Side-chain changes in a minibinder designed against a Listeria booriae acyl carrier protein

The surface covered by the binder was a largely helical patch of an acyl carrier protein from Listeria booriae, where hydrophobic side chains lay among polar and charged ones. The target sequence may represent a single domain of the protein. All structures and binding effects described here were computed, and none was measured.

Target sequence: MKNNIDNIIIKAIEKVTRNYNVLELNEDDTLEAFGIKSILLFSFITELESSLNIEFNPIDISPLNFESISAVRLLIKKYVTSI

Starting binder sequence: SRRALQRLAKRLIREYMEAHPLSAKENRLLNNIAWAIDVIVEYKEKIDAGDEDEEEHARLLRVAEERLEQLLEMLEDRGHVDIVRAIRRIVRRI

The predicted pose of the binder on its target:
């Protein structure tokens, strides 16, 4: 069963890439594998902030924190513990 | 040109990182500053080109500019005043 965090990540990927065929998130998937790198990665981060109604600390915005789906989940959990 | 200013800022960042003993946090701040500059340039180019989605591009540009200023303040607070001042001068012209 998908959790709320995963649904938010999927919707952000779909919106940024305009590809609405994202059915599941595997732990080791990279955002690059979905076509999200460089400029699109910035758009993805911004979309996450909007969807979660949060503002990531600028120092948390780094390639390591957004390298994989598992890294993205961990970062989001730092800001939203009840989802 | 905007691209030439972008390349100058990134060269100054790289040269600064090579010339100074920086912590992992400071290296990450400088890399993120370079990334924010890339984003600013890209969205300014898209807006000038008249691409569709201008409102979204303008929003993303404002976010990137805010992020850059936050990063510059963090680096300046750690004492790296000269590189921050140089970057601000270049970005103002972009």
């Amino acid at each position: 069963m998908k959790n709320n965090i995963d649904n938010i990540i999927i919707k952000a990927i779909e919106k940024v890439t305009r590809n609405y065929n994202v059915l599941e998130l595997n732990e080791d998937d990279t955002l690059e594998a979905f076509g999200i790198k460089s400029i699109l990665l910035f758009s993805f981060i911004t979309e996450l902030e909007s969807s979660l109604n949060i503002e990531f600390n600028p120092i948390d915005i780094s390639p390591l924190n957004f390298e994989s789906i598992s890294a993205v989940r961990l970062l989001i959990k730092k800001y939203v513990t009840s989802i | 040109s905007r691209r030439a200013l972008q390349r100058l800022a990134k060269r100054l960042i790289r040269e600064y990182m090579e010339a100074h003993p920086l912590s992992a946090k400071e290296n990450r701040l400088l890399n993120n500053i370079a990334w924010a500059i890339d984003v600013i340039v890209e969205y300014k180019e898209k807006i000038d080109a008249g691409d569709e989605d201008e409102e979204e591009h303008a929003r993303l540009l404002r976010v990137a500019e805010e992020r850059l200023e936050q990063l510059l303040e963090m680096l300046e607070d750690r004492g790296h005043v000269d590189i921050v001042r140089a970057i601000r001068r270049i970005v103002r012209r972009i």

The 94-residue binder laid its second and third helices across the target's Ile39 to Glu49 and the stretch from Glu55 to Ile61. Each trial was compared with the parent sequence, meaning the best design up to that point.

In the first trial, D38F was expected to enhance affinity and was carried forward. On the binder's second helix, Asp38 had grazed target Ile39, and the phenylalanine only brushed target Ser38. Binder Tyr43 lost its hydrogen bond to target Ser43, and binder Arg67 its packing on target Phe42, so the contacts did not explain the gain.

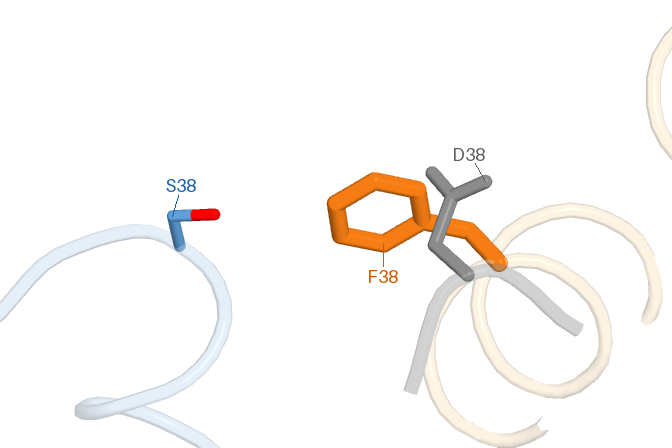
D38F near target Ser38, with the old side chain gray, the new one orange and target residues blue. Here and below, any dashes link polar atoms that lie close in one sampled model; some don't hold up in repeat predictions, and the text doesn't count them.

Together, N32V and F38V were predicted to diminish binding and were dropped. Binder Asn32, in the second helix, had hydrogen-bonded to the backbone of target Pro58, Ile59 and Ile61, which a valine side chain cannot do. The variant could not be placed reliably on the target, and the effects of the two mutations could not be separated.

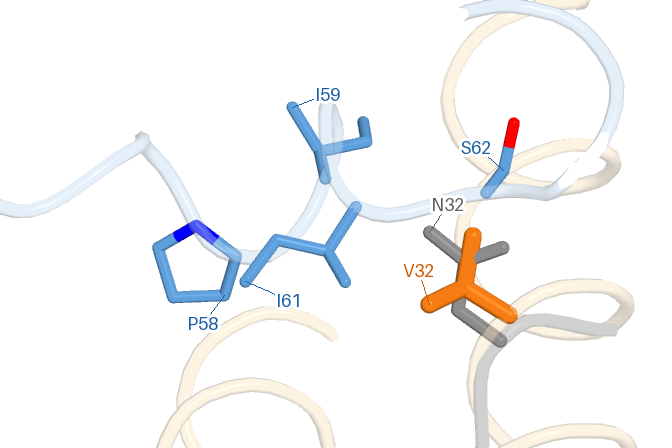
N32V beside target Pro58, Ile59, Ile61 and Ser62.

The modelled interface deteriorated sharply with L60A. From the third helix, binder Leu60 had rested against target Phe42, Ser43 and Thr46. Alanine was probably too short to cover that surface, and no dependable binding arrangement emerged.

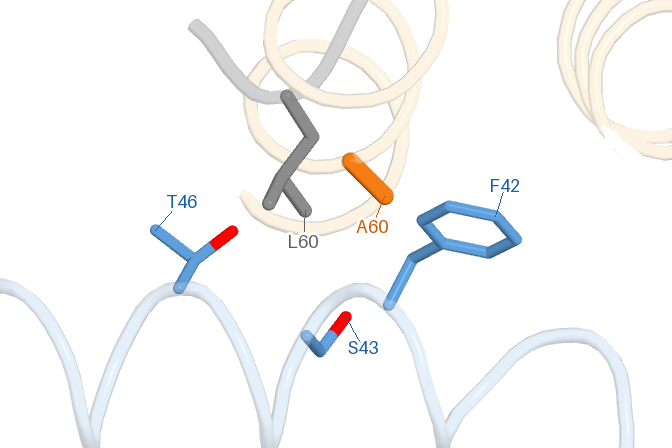
L60A with target Phe42, Ser43 and Thr46.

Y43W was expected to reduce affinity greatly. Binder Tyr43, in the second helix, had packed against target Ile39 and Phe42 and hydrogen-bonded to the Ile39 backbone. The variant's position on the target was uncertain, perhaps because the larger indole did not fit.

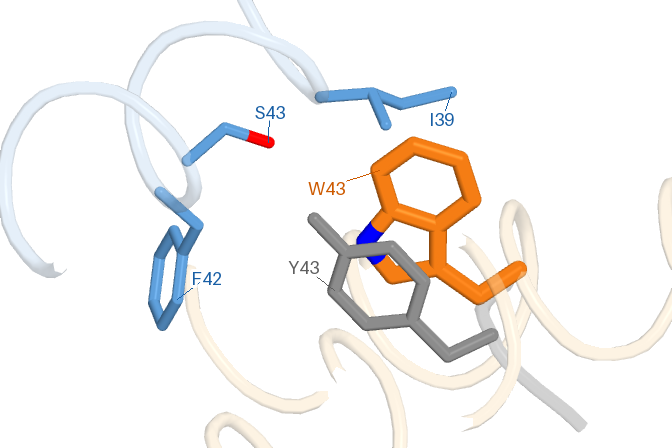
Y43W with target Ile39, Phe42 and Ser43.

Combining R59L and Q70R was predicted to diminish binding severely. In the binder's third helix, Arg59 had only skimmed target Thr46, while Gln70 had lain against target Pro58. No convincing complex was obtained, and either mutation could have been responsible.

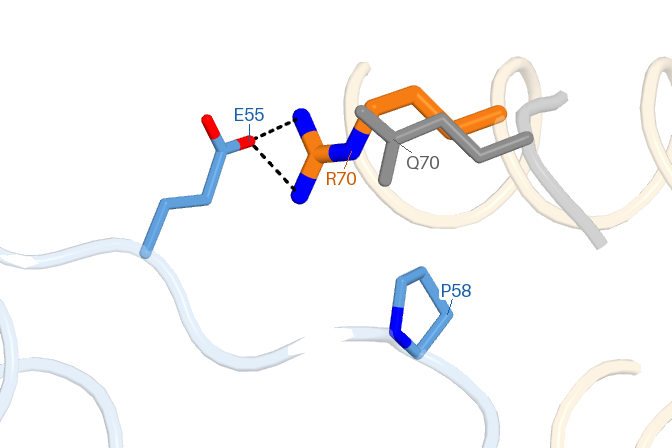
Q70R near target Glu55 and Pro58.

A64F was expected to hurt considerably. Binder Ala64, in the third helix, had sat directly against target Phe42, where a second aromatic ring probably had no room. The variant lacked a well-defined binding mode.

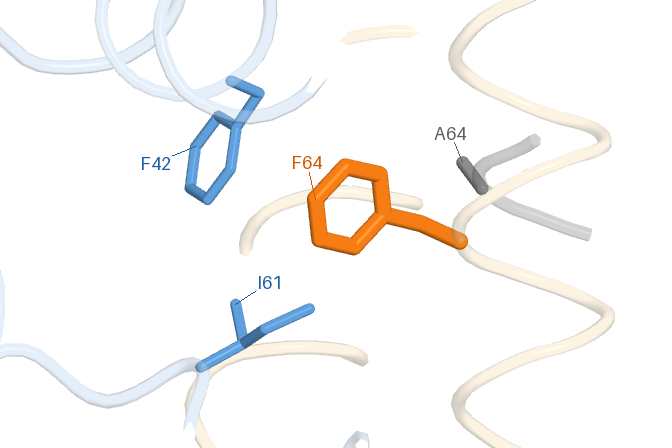
A64F with target Phe42 and Ile61.

With A64T, the modelled interface also deteriorated markedly. Threonine is only modestly larger than alanine, yet it too left the complex unresolved. Both results suggested a tight fit against target Phe42, although threonine's polarity and weaker helix preference may have contributed.

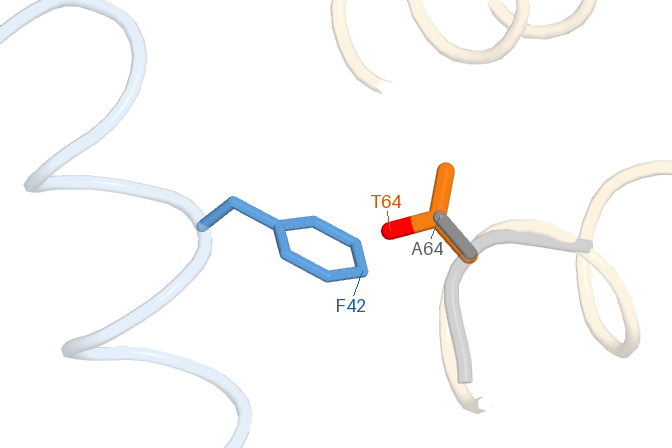
A64T by target Phe42, with the variant laid onto the earlier design's pose.

The pair V39W and E52W was predicted to diminish binding greatly and gave no reliable complex. Binder Val39, in the second helix, had packed against target Phe42, whereas Glu52, in a binder loop, had made no lasting contact. Crowding by Trp39 was a plausible cause, but neither mutation was tested alone.

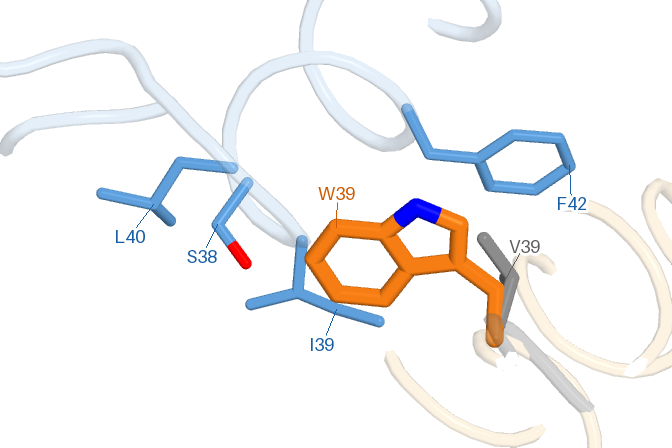
V39W near target Ser38, Ile39, Leu40 and Phe42, with the variant laid onto the earlier design's pose.

Y43F was expected to leave affinity essentially unchanged and was not adopted. The binder's new phenylalanine kept the packing against target Ile39 and Phe42 but gave up the backbone hydrogen bond. Considered alongside Y43W, this implied that ring size mattered more than the hydroxyl.

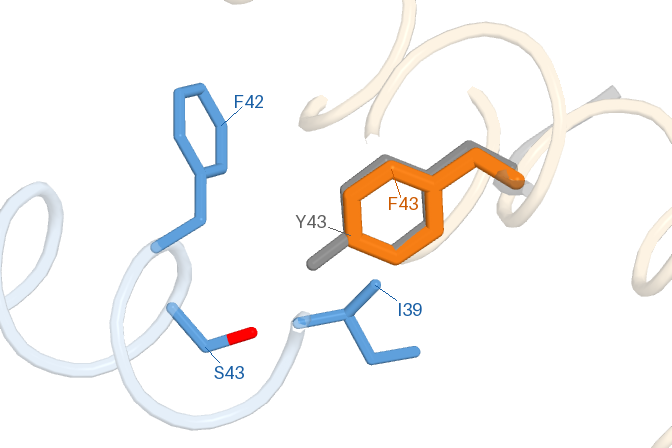
Y43F with target Ile39, Phe42 and Ser43.

F38M was expected to reduce affinity. Binder Met38 packed against target Ser38 more fully than phenylalanine had, and both contacts lost in the first trial returned. The contacts again failed to account for the result, a reminder that additional contacts need not improve a prediction.

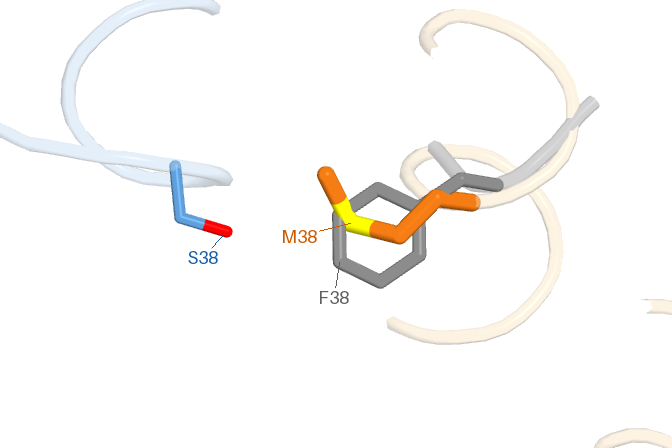
F38M next to target Ser38.

A large loss of binding was predicted for N32F. The binder's Asn32 amide, which had bonded to the backbone of target Pro58, Ile59 and Ile61, gave way to a bulky nonpolar ring, and no credible complex remained. As with the earlier valine variant, those backbone groups had presumably lost their partner.

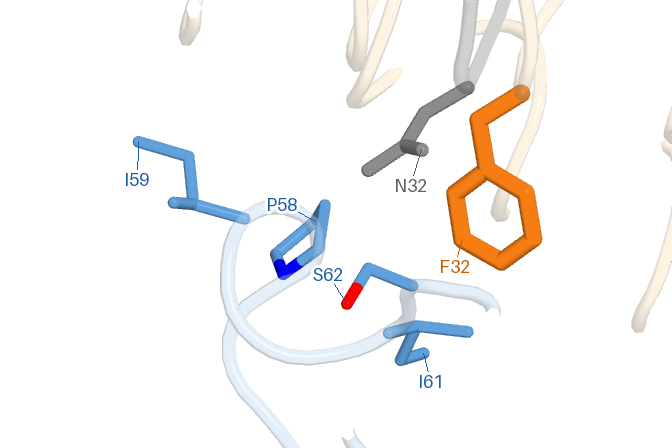
N32F beside target Pro58, Ile59, Ile61 and Ser62.

The modelled interface improved with A36L, which joined D38F in the parent sequence. In the second helix, binder Ala36 had made no persistent contact, but leucine reached target Phe42, and binder Asn32 gained packing against target Ser62. The longer hydrophobic side chain probably filled unused space beside the Phe42 ring.

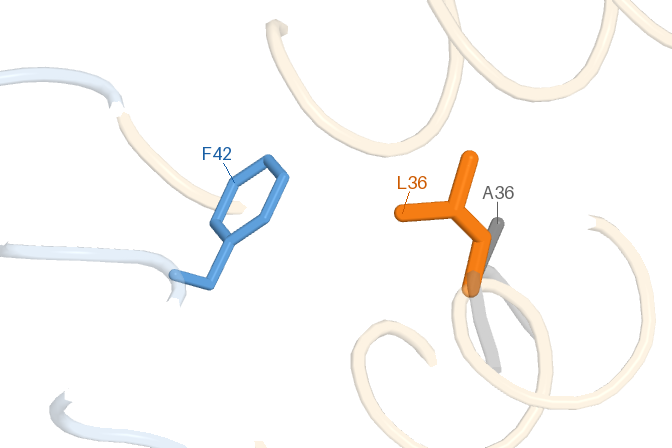
A36L with target Phe42.

Y43F combined with L60E was expected to hurt badly. Binder Tyr43 had packed against target Ile39, and binder Leu60 against target Phe42, Ser43 and Thr46, but the variant had no trustworthy placement. Because Y43F alone had been neutral in an earlier parent sequence, the likelier cause was the carboxylate introduced next to target Phe42.

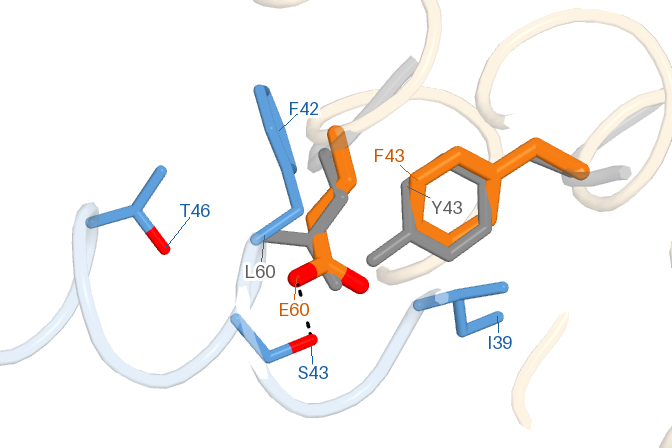
L60E and Y43F with target Ile39, Phe42, Ser43 and Thr46.

M74E was predicted to diminish binding. Binder Met74, in the third helix, had lightly touched target Asn57 and Ile59, while glutamate held no steady contact. A charged group may have suited this edge less well than a flexible nonpolar one.

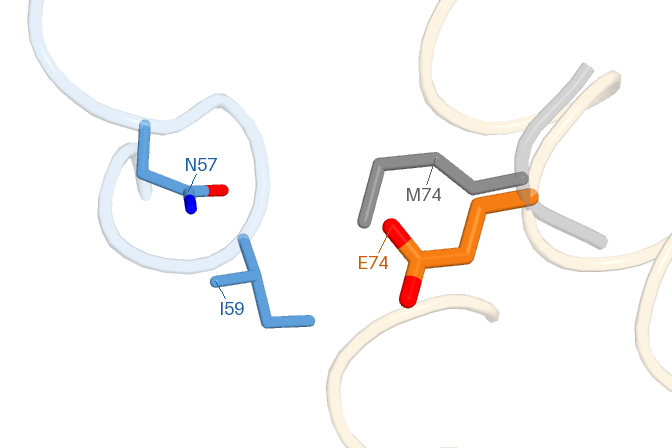
M74E near target Asn57 and Ile59.

The modelled interface was about as good after W35F, and the parent sequence was retained. Binder Trp35, in the second helix, had spanned target Leu41, Phe42, Ile45, Ile61 and Pro63. Phenylalanine kept only Phe42 and Pro63, suggesting that a smaller aromatic ring supplied the packing that mattered most.

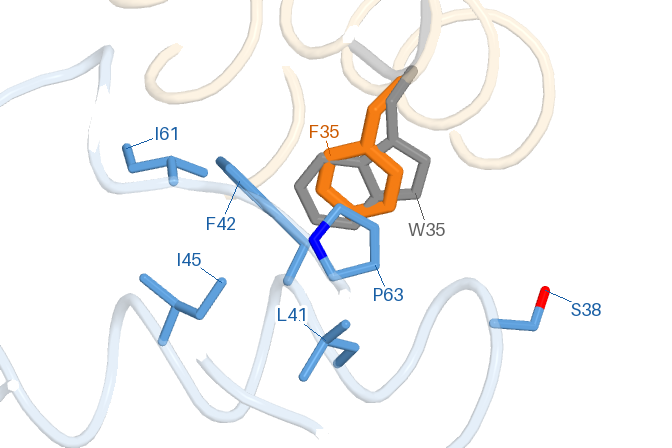
W35F with target Ser38, Leu41, Phe42, Ile45, Ile61 and Pro63.

L36T was expected to reduce affinity substantially. Binder Thr36 no longer reached target Phe42, and neighbouring Trp35 lost contact with target Ile45. As with the original alanine, a short side chain seemed to leave the space beside Phe42 unfilled.

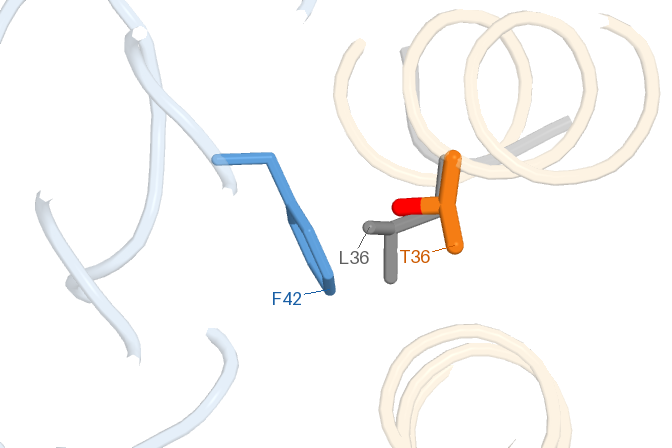
L36T with target Phe42.

R28Q and L29A together were predicted to boost binding, and both entered the parent sequence. In the binder's second helix, Gln28 packed against target Ile59 as arginine had, while Ala29 only grazed it where leucine had packed. Binder Gln70 gained a hydrogen bond to target Glu55, and binder Leu71 came against target Ile59. Smaller side chains may have let the third helix settle closer, but neither mutation could be credited individually.

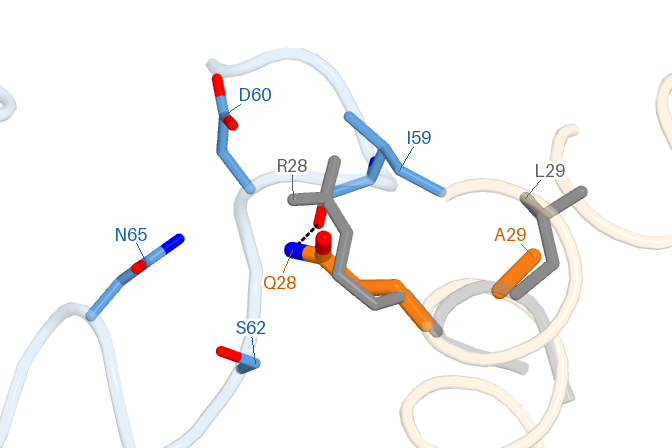
R28Q and L29A near target Ile59, Asp60, Ser62 and Asn65.

Little change in affinity was expected from I83V, which was not kept. Position 83, in the binder's fourth helix, made no steady target contact with either side chain. Binder Phe38 lost the packing it had by then acquired against target Ile39, with no evident consequence.

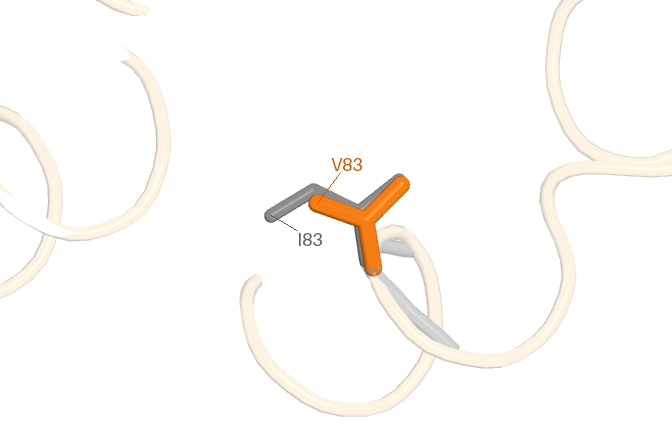
I83V, with no target residue close enough to be drawn.

With W35I and L60K, the modelled interface deteriorated greatly. Binder Ile35 kept only target Pro63 from the tryptophan's broad footprint, and binder Lys60 still touched target Phe42 and Thr46 but not Ser43. Elsewhere, binder Phe38 lost its packing on target Ile39, binder Tyr43 its bond to that residue's backbone, and binder Arg67 its packing on target Glu55. New packing by binder Gln28, Phe38 and Tyr43, on target Ser62, Ser38 and Phe42 respectively, did not compensate. Either the missing aromatic ring or the charge near Phe42 could have done the damage.

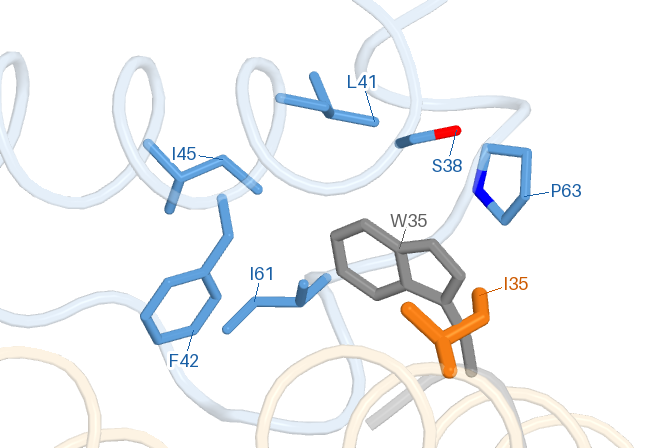
W35I with target Ser38, Leu41, Phe42, Ile45, Ile61 and Pro63.

The best design overall carried R28Q, L29A, A36L and D38F. It was predicted to bind far better than the starting design, and its interface was modelled with confidence.

Final binder sequence: SRRALQRLAKRLIREYMEAHPLSAKENQALNNIAWLIFVIVEYKEKIDAGDEDEEEHARLLRVAEERLEQLLEMLEDRGHVDIVRAIRRIVRRI

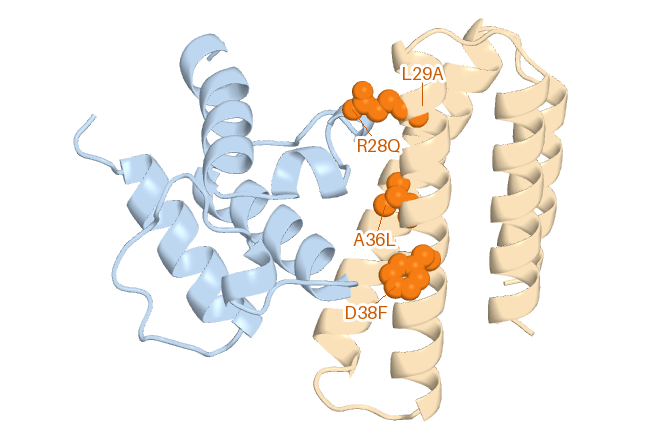
The final complex, with the target pale blue, the binder pale orange and side chains that differ from the start as orange spheres.

Overall, the predictions favored a closely fitted hydrophobic enclosure of target Phe42, made by binder positions 35, 36, 39, 60, 63 and 64. They favored tryptophan or phenylalanine at 35, leucine at 36 and 60, and alanine at 64, with the valines at 39 and 63 retained. Near target Ile39, tyrosine or phenylalanine suited binder position 43, and phenylalanine did best at 38 for reasons that remained unclear. The target backbone at Pro58, Ile59 and Ile61 appeared to need a hydrogen-bonding partner such as binder Asn32, and the binder's Gln28 and Ala29 were preferred as a pair beside target Ile59. Salt bridges from binder Asp53 to target Arg18 and from binder Arg67 to target Glu49 and Glu55 were present but untested. The predictions argued against added bulk at binder positions 43 and 64, short side chains at 36 and 60, a nonpolar residue at 32, glutamate at 74 and, less directly, charge at 60.